Editing a minibinder against a PhnB-like domain-containing protein

The target is a PhnB-like domain-containing protein from Nocardioidaceae, or possibly one domain of it.

Target sequence: MRPVNVNLWINDGRIQEAVDHWVSLFPDSRVVSTMAYGEEAGELAGQPMAVVFELQGQAYTAINGGDTRFEPNESVSLAVPCDTQEEIDRLWTGLTDGGKGGPCGWLSDRFGFAWQVYPAALDDHLGDPEKAPRAVAYFMTLDGVPFSIADLEAAVKA

Starting binder sequence: SEERRRRFLIGLLRILRVYIRQAGDRELLREISEYYERAEDGEFSPDEIMEALIAFARRHLERSR

Predicted complex (target, then binder):
Amino acid sequence: MRPVNVNLWINDGRIQEAVDHWVSLFPDSRVVSTMAYGEEAGELAGQPMAVVFELQGQAYTAINGGDTRFEPNESVSLAVPCDTQEEIDRLWTGLTDGGKGGPCGWLSDRFGFAWQVYPAALDDHLGDPEKAPRAVAYFMTLDGVPFSIADLEAAVKA
Amino acid sequence: SEERRRRFLIGLLRILRVYIRQAGDRELLREISEYYERAEDGEFSPDEIMEALIAFARRHLERSR
Repeated sequence: MRPVNVNLWINDGRIQEAVDHWVSLFPDSRVVSTMAYGEEAGELAGQPMAVVFELQGQAYTAINGGDTRFEPNESVSLAVPCDTQEEIDRLWTGLTDGGKGGPCGWLSDRFGFAWQVYPAALDDHLGDPEKAPRAVAYFMTLDGVPFSIADLEAAVKA
Repeated sequence: SEERRRRFLIGLLRILRVYIRQAGDRELLREISEYYERAEDGEFSPDEIMEALIAFARRHLERSR
């Protein structure tokens, strides 16, 4: 059995644009394979039907299956734990370009997918009963802006 | 949609209330709980809820130790 992966349905057929965008933002990322529609698909023939790609070794599949009339939402998000402020700022800027920043490190990218960009240390703080209330209070103050590692650490130490 | 964003923000408000309760700040807990119920009843827009969330979070951060 292989690891569980995520399928990402791209409603408007822009799956190559989406994959190229995401792969460009993350280190150690690549397109793994592409499956195209055959001639029997009419206007879709030759277009990518599915693209398997990796972000930092994690596999994903973009699917060009047509417009479902559904949009992605915050009920599923791609979590991006970062080690440095430079990583947070770069990914926040890149992912919100053409999209919208939201609360608590969440954002909607230009394809409508939800991501949360946050300091990796947050997971440790949330597991610590002494620090968790203050860590949560800090990130609940964020709207449309990235986490600050320094501000998070200051909040949990006070 | 706007209603989806409103419900998401209400969820965040509920999470903050849990931590306010754990911290034992009974005045702040009463205030956020009353606000939460009014928000659940549809009284506030998403932008109003976001502003309130920030305000409650800042007050909690200043008061919890």

Every structure and effect described here comes from a computed prediction of the interface, not from measurement.

Round 1 makes the edit F8H in the starting binder, and the calculation disfavors it. F8, on the binder's first helix, rests against target E74, P103 and W106. With histidine there, the binder can no longer be placed on the target with confidence. A smaller, more polar ring is probably a poorer partner for proline and tryptophan. The starting sequence remains the working design.

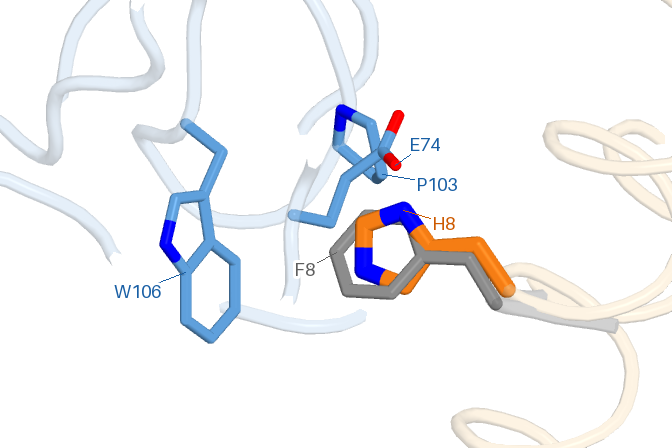
F8H is shown with the old side chain in gray, the new one in orange, and target E74, P103 and W106 in blue. The close-ups each come from a single predicted structure, whose polar contacts are dashed; the discussion ignores those that don't recur across predictions.

Round 2 tries A57G, which is favored and carried forward. In the binder's third helix, A57 lies against target M140, whereas G57 only grazes target A137 and T141. Elsewhere, binder Q22 gains a hydrogen bond to the backbone of target P129 and a contact with P133. Glycine usually costs a helix some stability, but losing the methyl group may let the binder settle more closely against the target.

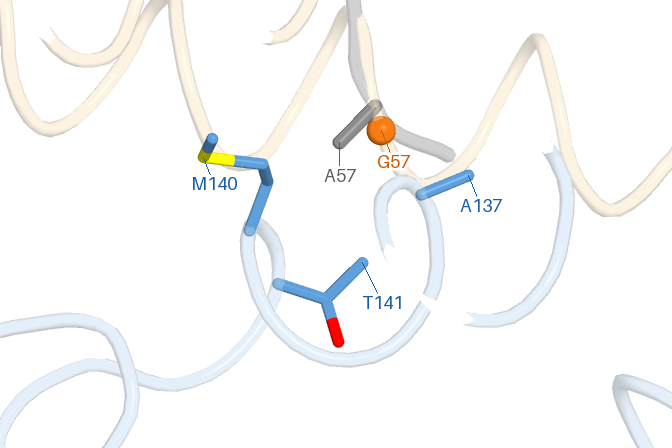
A57G is shown beside target A137, M140 and T141.

Round 3 combines L61W and R65A, and the pair is strongly disfavored. Binder L61, late in the third helix, sits against target R134, A137 and Y138 and makes a backbone hydrogen bond to R134. The binder's terminal R65 only brushes target R134 and A158. The variant has no reliable placement. Tryptophan may be too bulky for the leucine's site, though the two edits cannot be judged separately. Neither is kept.

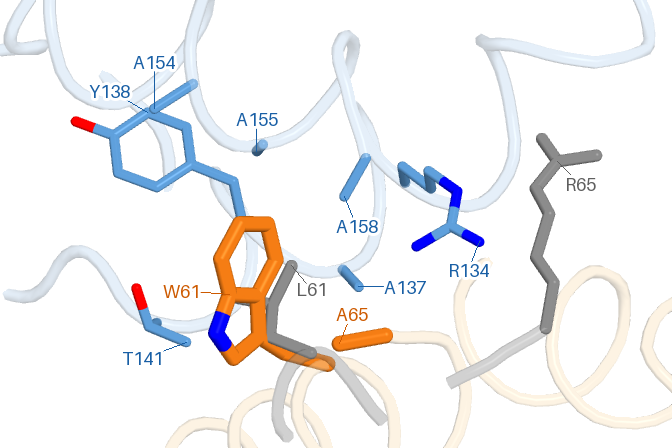
L61W and R65A are shown with target residues including R134, A137, Y138 and A158.

Round 4 pairs M50R with L53M. The calculation favors the result, and both edits join the working design. In the third helix, binder M50 touches target P103 and D143, while R50 gives up P103 and forms a salt bridge with D143. M53 keeps the leucine's contact with target M140, and binder R4 gains a salt bridge to target E74. The new charge pairs or the flexibility of methionine could contribute, but neither edit is tested alone.

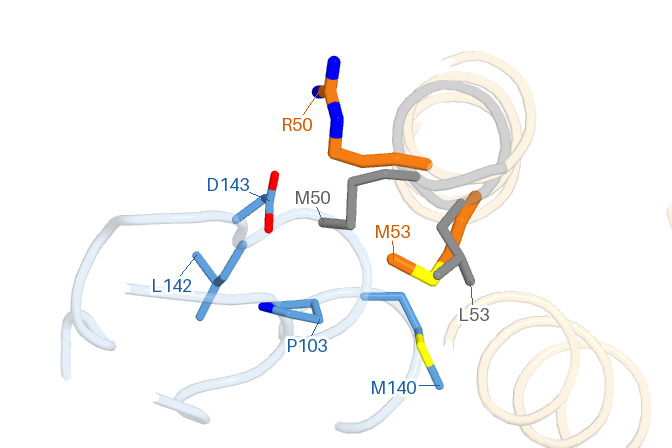
M50R and L53M are shown near target P103, M140, L142 and D143.

In round 5, I15K is strongly disfavored by the calculation. Binder I15, in the first helix, makes a nonpolar contact with target M140, and the lysine variant yields no trustworthy arrangement of the complex. The likely cost is a charge introduced where the target offers a hydrophobic side chain. I15 stays.

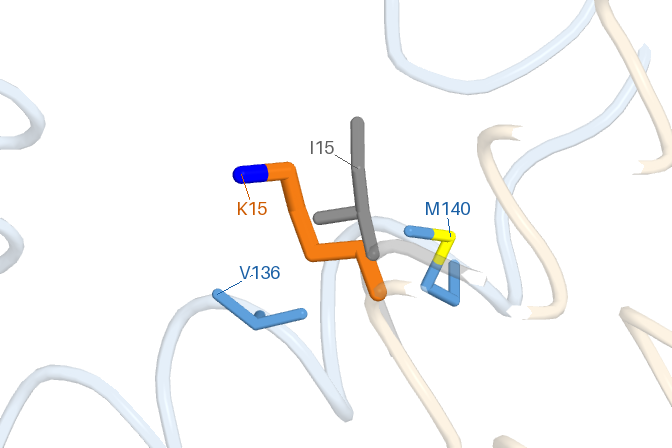
I15K is shown next to target V136 and M140.

Round 6 tests R50E, and the calculation is about indifferent to it. Binder E50 still touches target D143, but the salt bridge gives way to neighboring negative charges. These contacts would suggest a penalty, so they do not explain the outcome. The result also cautions against crediting the gain in round 4 to the R50 salt bridge. The working design keeps R50.

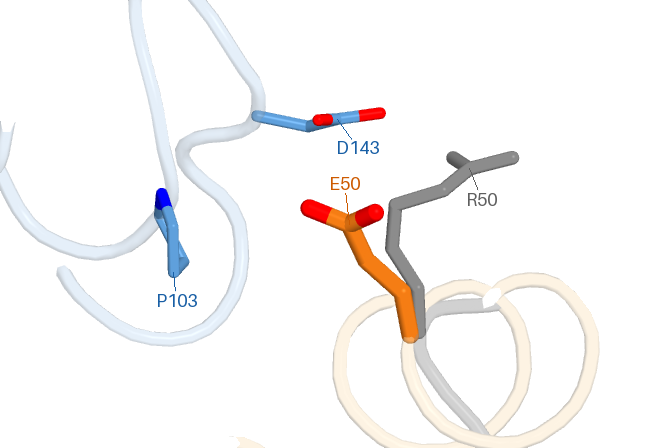
R50E is shown with target P103 and D143.

Round 7 introduces L12M, which the calculation disfavors by a wide margin. From the first helix, binder L12 reaches target P103, C104 and W106 as well as M140, joining two parts of the target surface. With methionine, the binder's position becomes uncertain. Both side chains are hydrophobic, so the site appears to depend on the compact, branched shape of leucine. The edit is dropped.

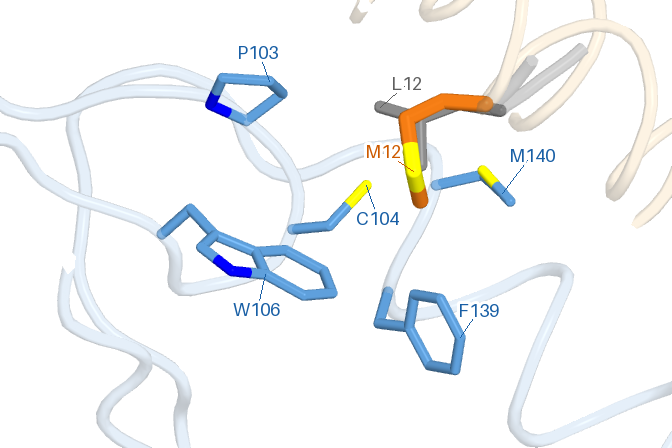
L12M is shown among target P103, C104, W106, F139 and M140.

Round 8 makes the edit L61D, and it is strongly disfavored. Binder L61 lies against target R134, A137 and Y138, and no dependable complex is predicted once it is replaced. Aspartate might seem a natural partner for R134, but it is short and charged, and probably cannot cover the nonpolar surface that leucine does. The working design is unchanged.

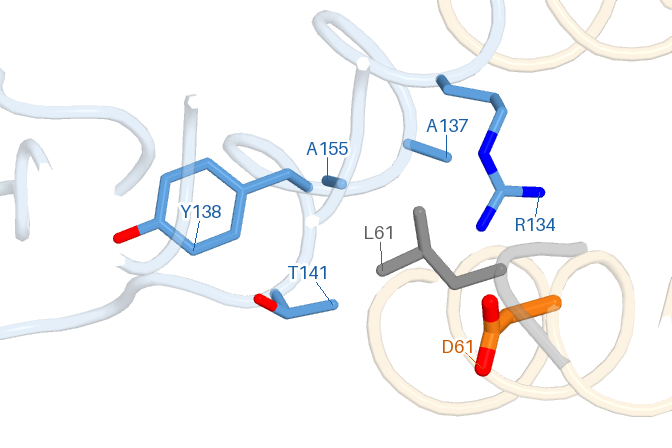
L61D is laid onto the earlier design's pose, near target R134, A137 and Y138.

Round 9 tries L61K, and the calculation heavily disfavors it. The leucine's contacts with target R134, A137 and Y138 again give way to an uncertain placement. Lysine has a longer hydrocarbon stem than aspartate, but would bring a positive charge near R134. Since both charges fare badly, the simplest reading is that this site needs a nonpolar side chain. L61 is retained.

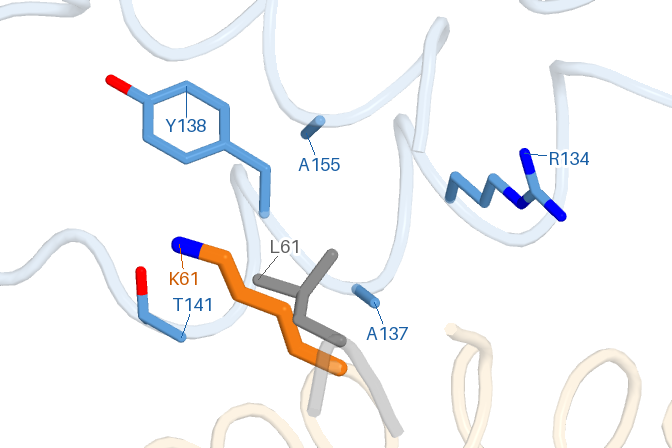
L61K is shown with target R134, A137, Y138, T141 and A155.

In round 10, E31L is favored by the calculation and becomes part of the working design. Position 31 is on the binder's second helix, and neither glutamate nor leucine makes lasting contact with the target, so contacts do not account for the gain. Leucine may stabilize the helix or its fit against the rest of the binder, but that is conjecture.

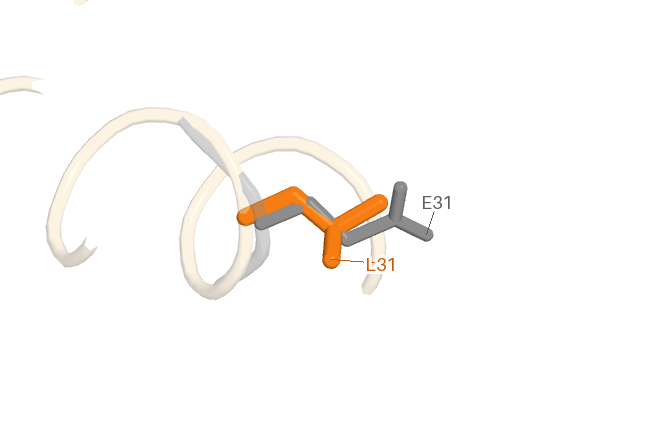
E31L is shown on the binder, with no target residue close enough to be drawn.

Round 11 combines I54K and H60V, a pair that is neither clearly favored nor disfavored. Both lie in the binder's third helix. K54 retains the isoleucine's contacts with target T141 and D143 and adds a salt bridge to D143. V60 stays against target A137 and adds a backbone hydrogen bond to target R134, which binder R63 and R65 now also engage. However, binder E51 comes near the like-charged D143. Gains and costs may cancel, or these contacts may matter little. Neither edit is carried forward.

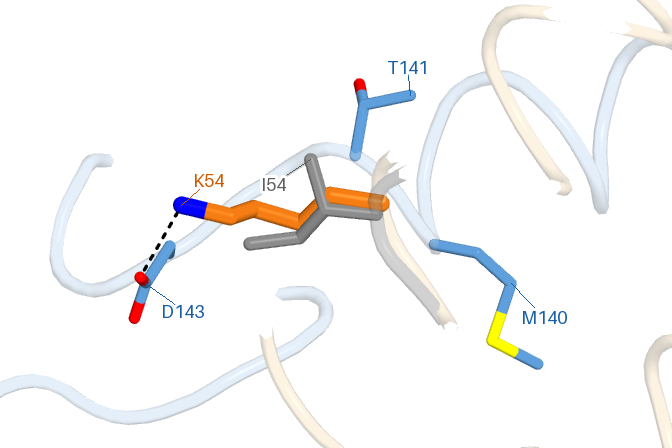
I54K is shown beside target M140, T141 and D143.

Round 12 tests Y19L, which is strongly disfavored. Binder Y19, on the first helix, spreads over target A132, P133 and V136, while leucine reaches only P133 and V136. Other contacts go too: binder L12 leaves target C104, I15 leaves target M140, and Q22 leaves target P133. The broad aromatic ring seems to help seat the whole helix, and Y19 stays.

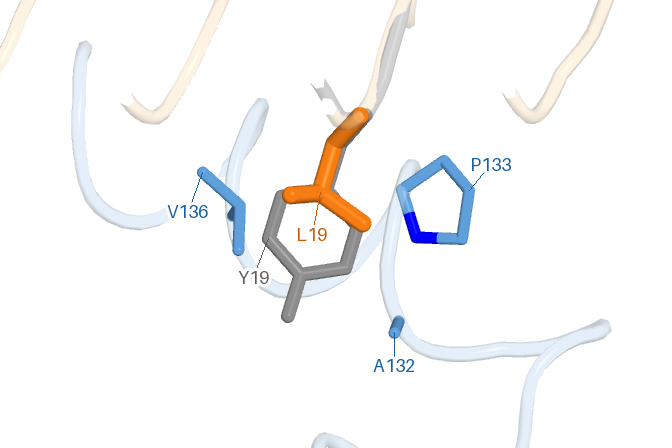
Y19L is shown against target A132, P133 and V136.

Round 13 brings L16A, and the calculation disfavors it. In the first helix, binder L16 touches target A137 and M140, but alanine keeps only M140. Binder L12 shifts from target C104 and M140 toward W106, binder I15 loses M140, and binder R5 approaches the similarly charged target K100. A smaller side chain apparently loosens the surrounding hydrophobic cluster. The edit is set aside.

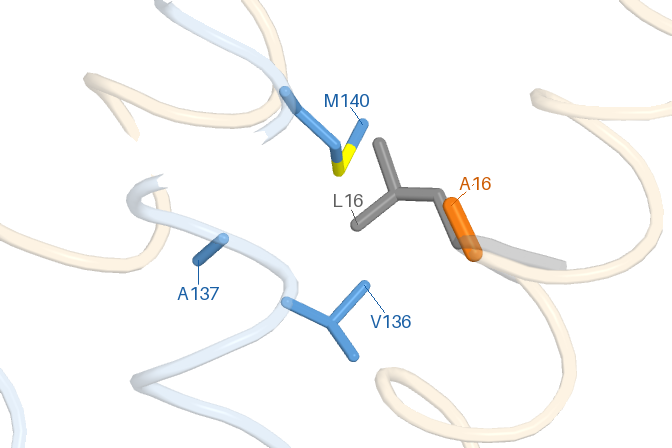
L16A is shown with target V136, A137 and M140.

In round 14, L12S is disfavored by a large margin. Binder L12 contacts target P103, C104 and M140 in the working design, whereas the serine variant cannot be positioned reliably. Small, polar serine probably leaves this hydrophobic site unfilled. Together with L12M, the result suggests that the position needs a close fit as well as nonpolar character. L12 is kept.

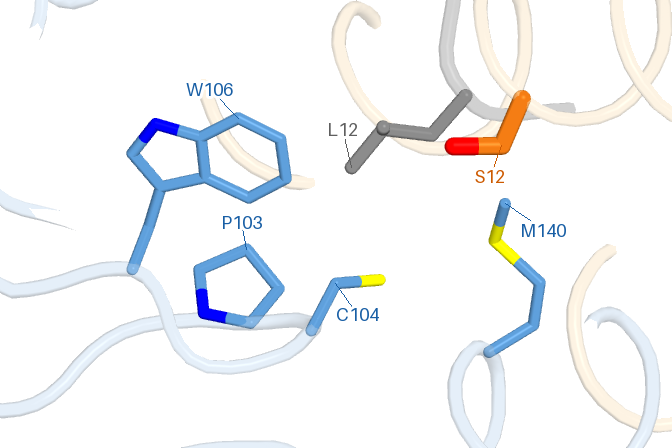
L12S is shown among target P103, C104, W106 and M140.

Round 15 joins I54L with R58Q, and the calculation strongly disfavors the combination. In the binder's third helix, L54 keeps the isoleucine's contact with target T141 but loses D143, and Q58 only skims T141, on which R58 rests. Farther away, binder L16 parts from target A137, binder A23 parts from target P133, and L61 loses its backbone hydrogen bond to target R134. Poorer support around T141 may shift both contacting helices, though neither edit can be singled out. Both are dropped.

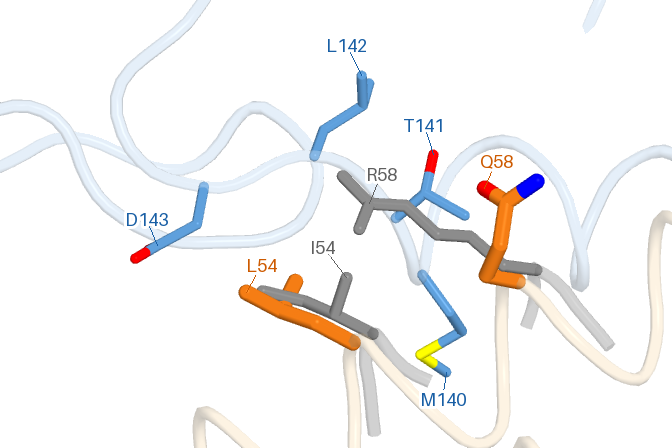
I54L and R58Q are shown near target M140, T141, L142 and D143.

Round 16 applies L61D to the working design that now carries E31L, and it is again strongly disfavored. As in round 8, replacing the leucine that covers target R134, A137 and Y138 leaves the binder's placement in doubt. Whatever E31L contributes, it does not appear to make up for the loss of this nonpolar contact. L61 remains.

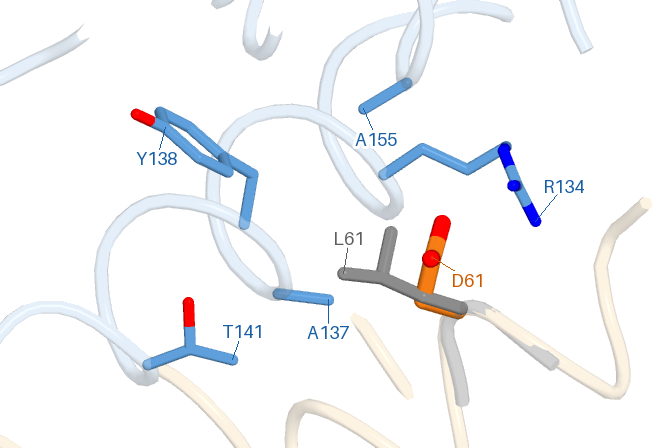
L61D is overlaid on the earlier design's pose, with target R134, A137, Y138, T141 and A155.

Round 17 tries L16Y, which is disfavored and not kept. Binder Y16 preserves the leucine's contacts with target A137 and M140 and adds V136. Binder H60 gains target P133, and binder R65 meets target R134, bringing positive charges together. Meanwhile, binder L12 loses target C104 and I15 loses target M140, as they do with L16A. A larger side chain thus seems to unsettle its neighbors much as a smaller one does, which points to leucine as a good fit for the space.

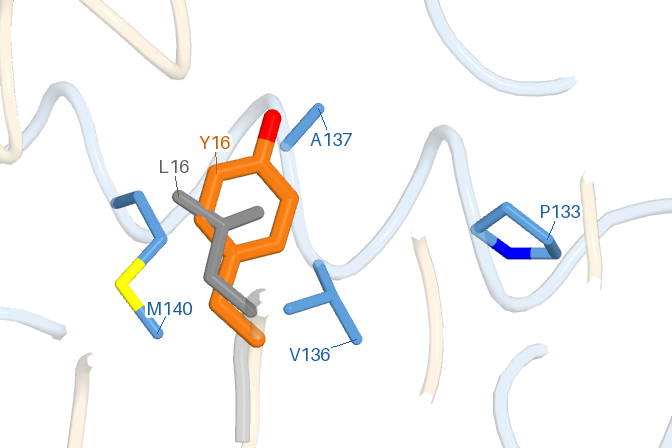
L16Y is shown beside target P133, V136, A137 and M140.

The best design overall carries E31L, M50R, L53M and A57G. The calculation strongly favors it over the starting binder, and its interface is predicted with confidence.

Final binder sequence: SEERRRRFLIGLLRILRVYIRQAGDRELLRLISEYYERAEDGEFSPDEIREAMIAFGRRHLERSR

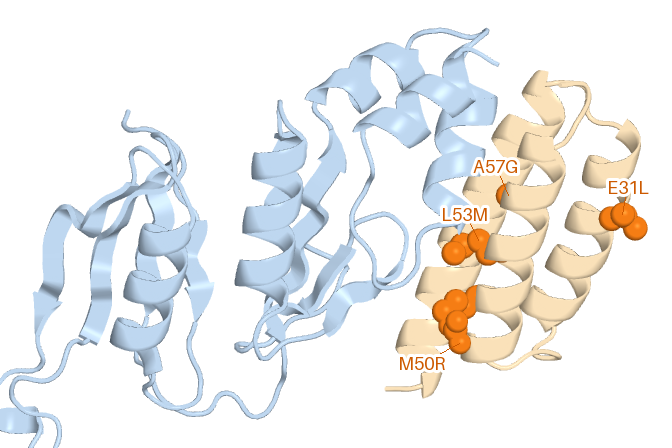
The whole final complex is shown with the target in pale blue, the binder in pale orange, and side chains that differ from the start as orange spheres.

Against this target, the predictions favor closely fitted hydrophobic side chains spanning P103, C104 and W106 and the helical surface from A132 to T141. On the binder's first helix, that means phenylalanine at 8 against target P103 and W106, leucine at 12 and 16 and isoleucine at 15 around target M140, and tyrosine at 19 over target A132, P133 and V136. On the third helix, they favor leucine at 61 against target R134, A137 and Y138, and glycine over alanine at 57. Binder I54 and R58 are preferred to leucine and glutamine beside target T141, and R50 and M53 to the starting residues, each as a pair. Leucine at 31 is also favored, although it has no lasting contact with the target.

The predictions argue against charges at binder positions 15 and 61, more polar residues at 8 and 12, and even hydrophobic replacements that alter size or shape at 12, 16 and 19. Charge is better tolerated near target D143, where variants that gain or lose a salt bridge fare about the same, so the predictions give no reason to trade nonpolar fit for an extra charge pair.